# Substitutions in a minibinder against a Streptomyces restriction endonuclease

The target was a restriction endonuclease from Streptomyces, or possibly one domain of it.

Target sequence: MTGTDTFEAVFDPDGRITGDLPPDRETHEQLVRAVLAWSDAAVLDADGFEQVGLLLSGAGHVVADDVRRYASRLGEDDGKRLFAEIVLGEAAGRLPRPSSTLRGVQNKARLLRSLYERLDRLIETAPEPSETPSA

Starting binder sequence: MEEFLSDDEGLKKQLKDLMPKFRSAYGNGSSNEALAALAKEAKKLIRALREIDDDDDAEVVKFIEFLVIGER

All structures and effects on binding described here were predicted by computer rather than measured.

## Design 1: Ile64Lys

Ile64, in the binder's third helix, rested against the target's Ile86 and Glu90. Replacing it with lysine was computed to be strongly unfavorable, and the binder could no longer be placed reliably. Although lysine might have paired with Glu90, the cost of putting a charge into a hydrophobic contact probably dominated. The starting design remained the current lead.

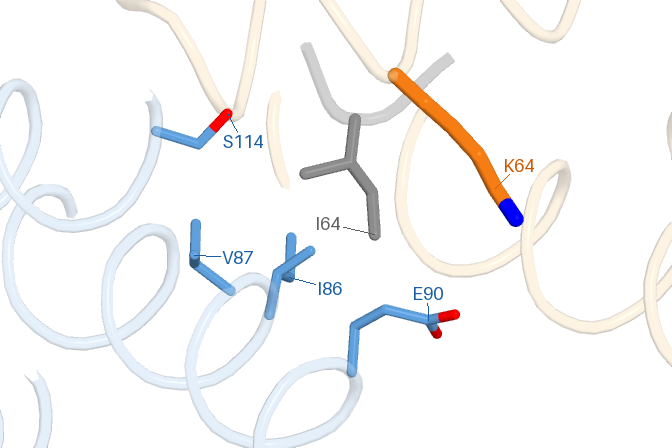
Ile64Lys overlaid on the earlier pose near target Ile86, Val87 and Glu90, with the old side chain gray, the new one orange and target residues blue. In every panel, a dashed line is a polar contact in that particular model; the text goes by what most predictions agree on, which may be fewer bonds.

## Design 2: Glu65Lys

The neighboring binder residue, Glu65, formed salt bridges with the target's Arg110 and Arg113. Lysine here was computed to be highly unfavorable and left the binding mode uncertain. Reversing the charge presumably turned attraction to those arginines into repulsion.

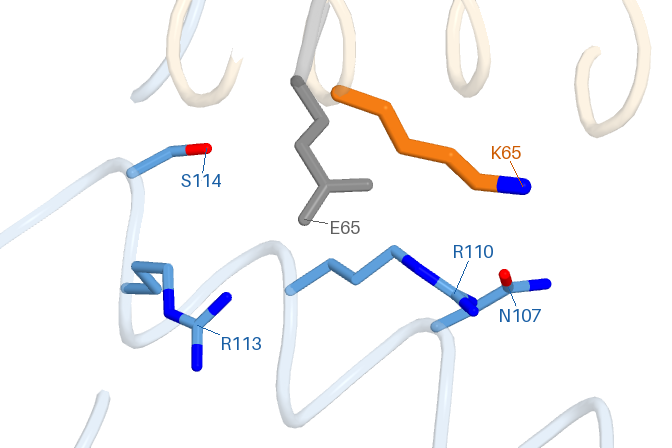
Glu65Lys beside target Arg110 and Arg113.

## Design 3: Phe22Leu, Tyr26Trp and Arg50His

In the binder's first helix, Phe22 and Tyr26 both lay against target Phe83, and Tyr26 also contacted Arg121 and hydrogen-bonded to Arg118. Arg50, in the second helix, made a salt bridge with target Glu90.

Together, the substitutions were computed to be very unfavorable, with no dependable bound structure. Reshaping the aromatic cluster or removing the salt bridge could have contributed, but their effects could not be separated.

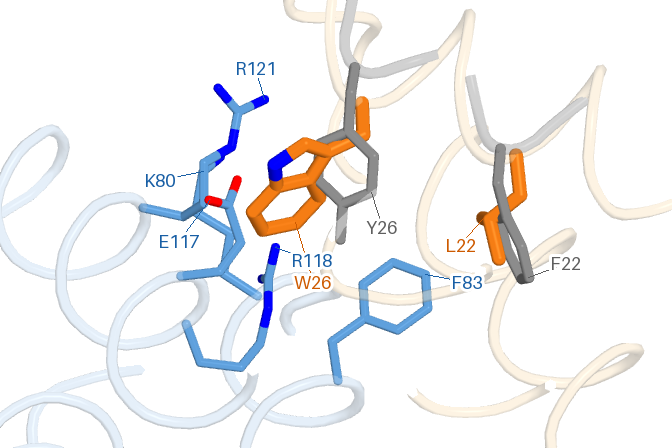
Tyr26Trp and Phe22Leu overlaid on the earlier pose near target Phe83, Arg118 and Arg121.

## Design 4: Asn32Tyr

Asn32, in the binder's second helix, hydrogen-bonded to target Asp78. The computed effect of tyrosine was strongly unfavorable, and no clear pose emerged. A large ring may not have fitted where the small amide sat.

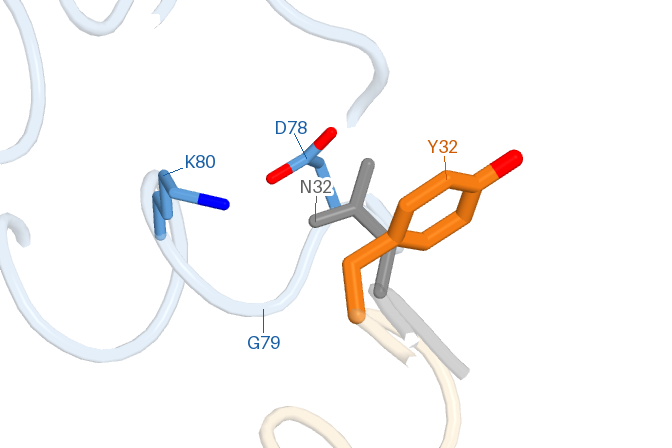
Asn32Tyr overlaid on the earlier pose near target Asp78, Gly79 and Lys80.

## Design 5: Ile69Ala

Late in the binder's third helix, Ile69 leaned on target Arg113 and Glu117. Trimming it to alanine was computed to be favorable, and this design became the current lead.

Ala69 had no persistent contact with the target, and the binder shifted. Its Lys43 now met target Glu85, while its Arg50 exchanged the Glu90 salt bridge for a hydrogen bond to the Gly89 backbone and contact with Gly93. The hydrogen bonds from binder Tyr26 and Asn32 disappeared. Removing bulk may have let the whole binder settle into a better position.

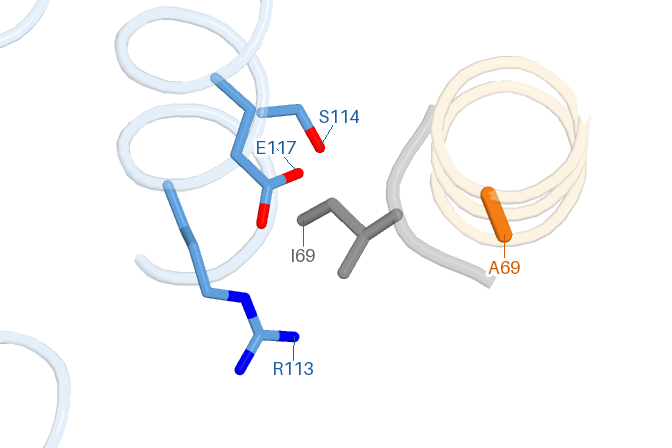
Ile69Ala near target Arg113, Ser114 and Glu117.

## Design 6: Asp55Glu, Val61Ile and Val68Leu

Asp55, in the loop before the binder's third helix, hydrogen-bonded through its backbone to target Arg94 and Asn107. It also made a salt bridge with Arg94, hydrogen-bonded to Ser99 and touched Gly104. In the helix itself, Val61 contacted target Arg110, and Val68 contacted target Glu117.

The combination was computed to be favorable and was carried forward as the current lead. Glu55 kept the backbone bonds but traded the salt bridge and the Ser99 bond for hydrogen bonds to the side chains and backbone of target Ser100 and Thr101. Ile61 added contacts with target Glu90, Arg94 and Asn107, and Leu68 with target Phe83 and Ser114. Elsewhere, binder Asp53 gained a salt bridge with target Arg97.

Each new side chain was one carbon larger, which plausibly improved reach and filled gaps, although none could be credited alone.

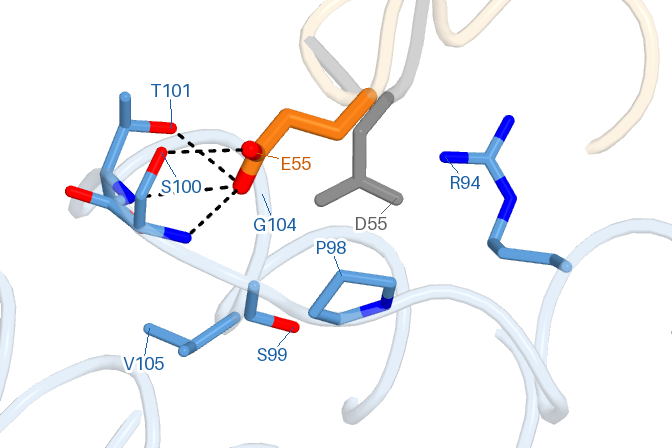
Asp55Glu beside target Arg94, Ser99, Ser100 and Thr101.

## Design 7: Tyr26Arg, Asp53His and Glu65Thr

By now, binder Tyr26 only grazed target Gly79 and Phe83. The binder's Asp53 paired with target Arg97, and its Glu65 with target Arg110 and Arg113. Substituting all three was computed to be severely unfavorable, leaving the complex poorly defined. Losing acidic partners for the arginines while adding positive charge was a likely cause, but no single substitution could be blamed.

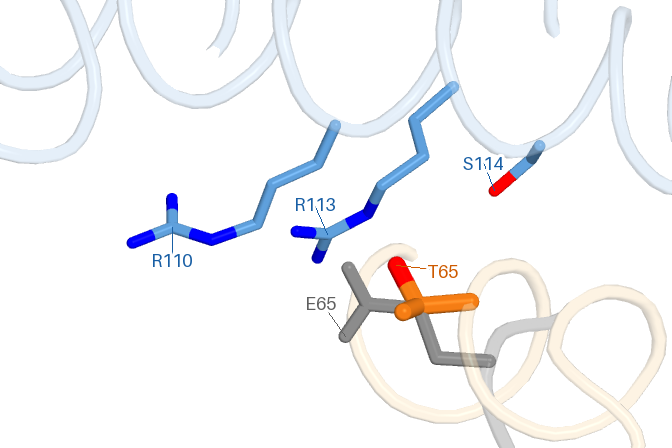
Glu65Thr near target Arg110 and Arg113.

## Design 8: Glu51Pro

Glu51, near the end of the binder's second helix, had no lasting contact with the target. Proline was computed to be strongly unfavorable, and the binder found no reliable placement. Proline lacks a backbone amide hydrogen and restricts the chain, so it may have distorted the helix and the interface loop that followed.

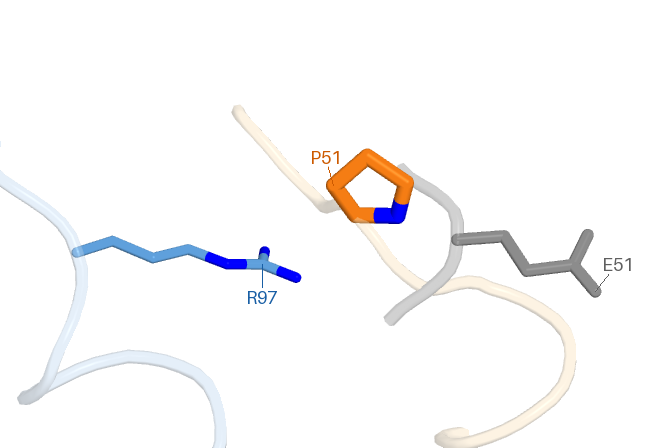
Glu51Pro overlaid on the earlier pose near target Arg97.

## Design 9: Ile46Leu

Ile46, in the binder's second helix, lightly touched target Ile86 and Glu90. The swap to leucine was computed to be about neutral, so the current lead was kept.

Leu46 still brushed Ile86. Binder Phe22 regained a contact with target Phe83, but binder Glu55 lost some of its hydrogen bonds, and binder Lys62 came near the like-charged target Arg110. Such a light contact apparently tolerated either hydrophobic shape.

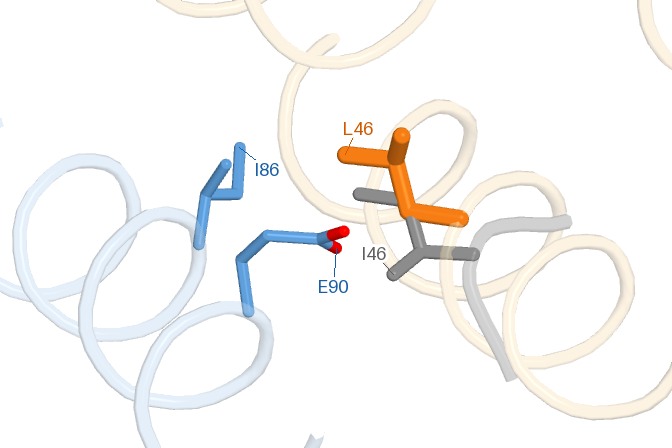
Ile46Leu near target Ile86 and Glu90.

## Design 10: Phe22Arg

In the current lead, binder Phe22 sat against target Ile86. Arginine in its place was computed to be unfavorable.

Arg22 made no stable contact with the target. Binder Leu35 and Leu38 met target Phe83, but the contacts of binder Lys43 with target Glu85 and binder Glu55 with target Ser99 were lost, as was the Asp53 salt bridge. A charged side chain was probably a poor replacement for a ring beside this hydrophobic patch.

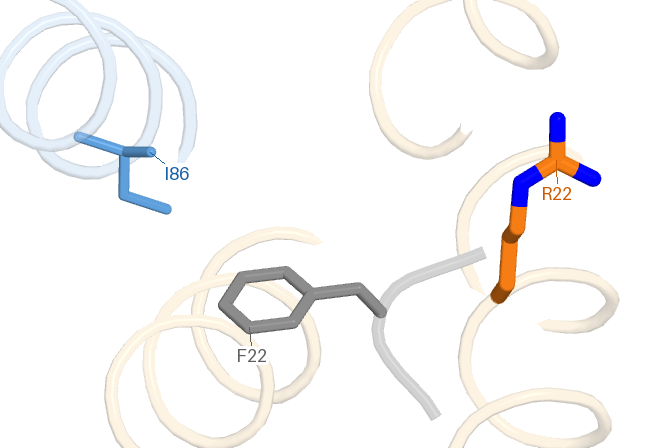
Phe22Arg near target Ile86.

## Design 11: Arg50Ala

Binder Arg50 now only skimmed target Gly89, Ala92, Gly93 and Arg97. Cutting it back to alanine was computed to be favorable, giving a new current lead.

Ala50 lightly touched target Gly89, Glu90, Gly93 and Arg97. Binder Phe22 and Ala39 gained contact with target Phe83, while binder Leu67 and Leu68 lost it. Binder Asp53 switched from a salt bridge with target Arg97 to a hydrogen bond through its own backbone. Having already lost its salt bridge, Arg50 may have offered little but bulk and positive charge near Arg97.

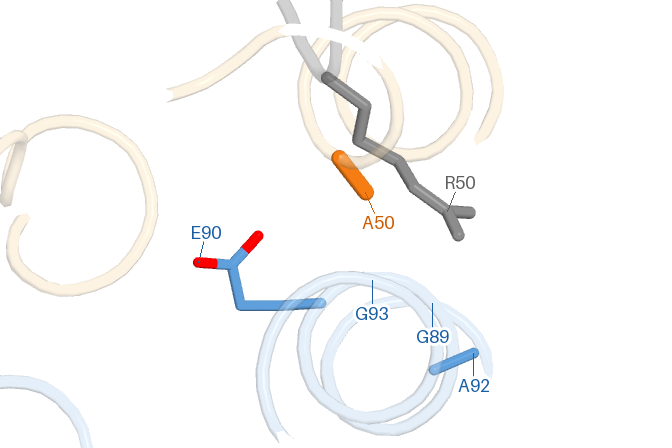
Arg50Ala near target Gly89, Glu90 and Gly93.

## Design 12: Val60Ile

Val60, early in the binder's third helix, pressed against target Glu90. Enlarging it to isoleucine was computed to be very unfavorable.

Ile60 made only glancing contact with target Glu90 and Arg94. Binder Ala39 lost target Phe83, binder Lys40 lost target Leu82, and binder Glu55 lost a hydrogen bond to target Ser100. The extra carbon may have wedged the surfaces apart at a spot that valine already filled.

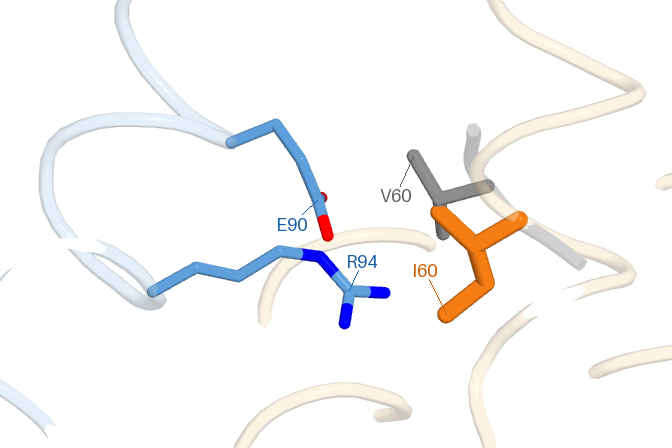
Val60Ile near target Glu90 and Arg94.

## Design 13: Glu51Pro

Binder Glu51, still without a steady partner on the target, was changed to proline in the newer lead. Once more the substitution was computed to be strongly unfavorable, with no trustworthy pose. The repetition supported a backbone problem that alanine at the adjacent position did not relieve.

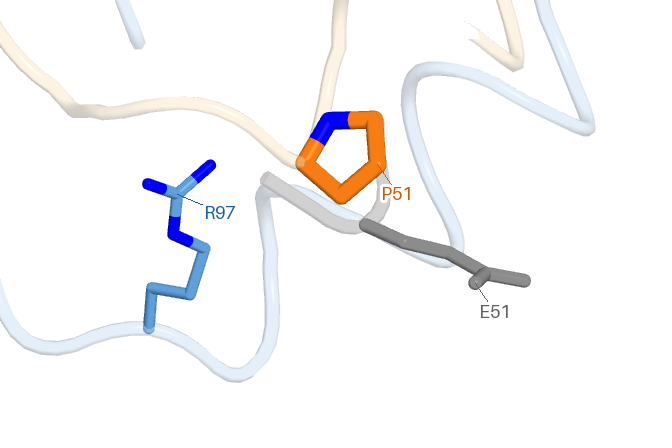
Glu51Pro near target Arg97.

## Design 14: Ala36Asn, Asp53Leu and Arg72Gln

Ala36, in the binder's second helix, brushed target Asp77 and Leu82. The backbone of binder Asp53 hydrogen-bonded to target Arg97, and the binder's terminal Arg72 grazed target Arg121.

This set was computed to be highly unfavorable, and its binding mode was unresolved. Crowding at position 36 or losing the acid near Arg97 might have mattered, but these modest contacts did not identify a cause.

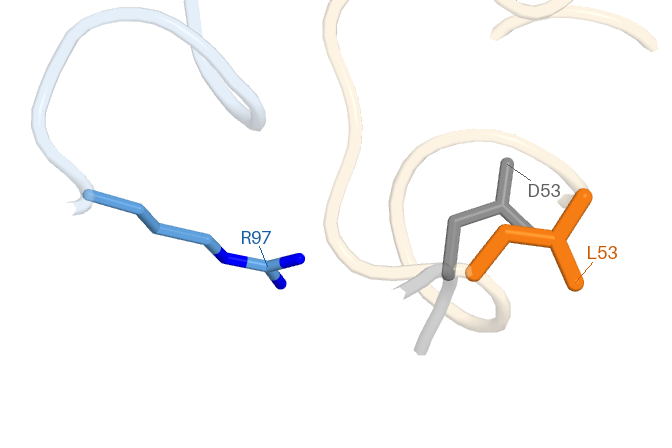
Asp53Leu overlaid on the earlier pose near target Arg97.

## Design 15: Glu65Asp

Binder Glu65 still formed salt bridges with target Arg110 and Arg113. Shortening it to aspartate was computed to be strongly unfavorable, and no convincing complex resulted. Since the charge was preserved, the position seemed to need glutamate's reach as well, a reading consistent with the lysine and threonine designs. Aspartate's lower helix propensity may also have contributed.

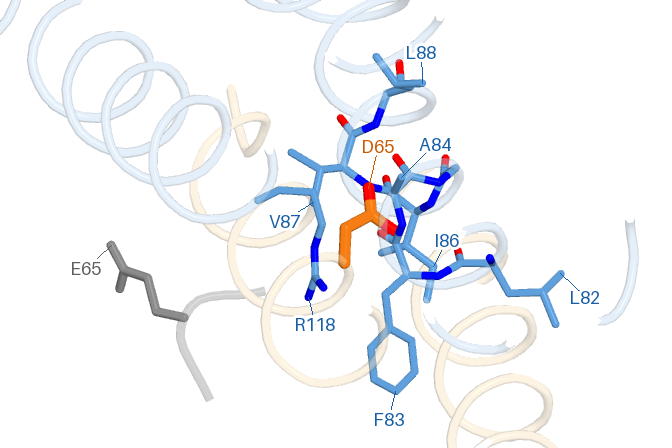
Glu65Asp overlaid on the earlier pose, with target Leu82 through Leu88 and Arg118 drawn.

## Design 16: Asp57Leu

Asp57, in the binder's loop, hydrogen-bonded through its backbone to target Arg94 and Asn107. For leucine, the computed effect was very unfavorable, with the binder's position left uncertain. Leucine has the same backbone groups, so those bonds alone did not explain the result. Aspartate may have held the loop in shape or complemented the nearby arginines.

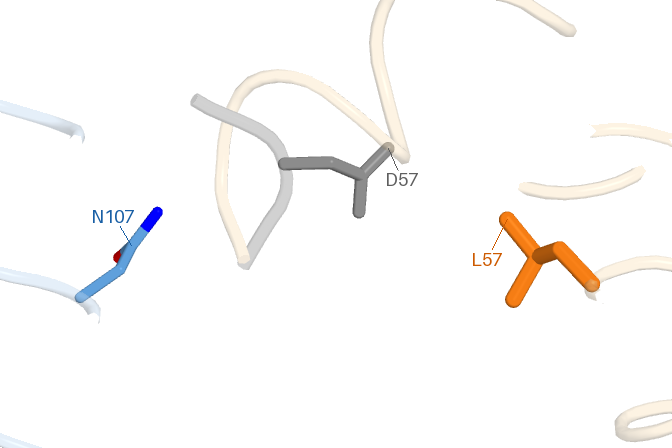
Asp57Leu overlaid on the earlier pose near target Asn107.

## The final design

Design 11 was the best overall, carrying Arg50Ala, Asp55Glu, Val61Ile, Val68Leu and Ile69Ala. It was computed to be far more favorable than the starting design, and its interface was predicted with confidence.

Final binder sequence: MEEFLSDDEGLKKQLKDLMPKFRSAYGNGSSNEALAALAKEAKKLIRALAEIDDEDDAEVIKFIEFLLAGER

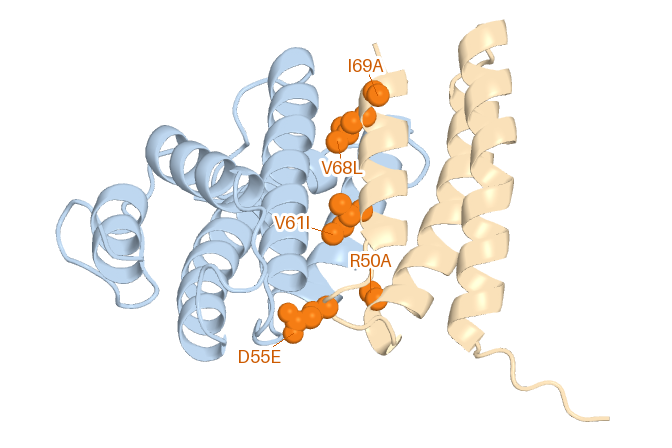
The final complex, with the target pale blue, the binder pale orange and the substituted side chains as orange spheres.

## What the predictions favored against this target

The predictions favored hydrophobic side chains along the target helix running from Leu82 to Glu90. Binder Phe22, Ala39, Ala42, Ile46, Val60, Ile64 and Leu67 covered this surface, with Ile61 and Leu68 extending toward target Leu111 and Ser114. Size mattered locally: position 46 accepted leucine, whereas position 60 preferred valine to isoleucine.

They also favored acidic residues facing the target's arginines, above all a full-length glutamate at binder position 65 for Arg110 and Arg113. Binder Glu71 paired with target Arg118 and Arg121, and binder Lys40 and Lys43 with target Asp77 and Glu85, though these positions were never varied. The binder's acidic loop, with Asp53, Glu55, Asp56 and Asp57, supplied hydrogen bonds to target Arg94, Arg97, Ser100, Thr101 and Asn107.

Alanine was preferred to the larger original residues at binder positions 50 and 69. The predictions argued against positive charge at 22, 64 and 65, tyrosine at 32, proline at 51 and leucine at 57.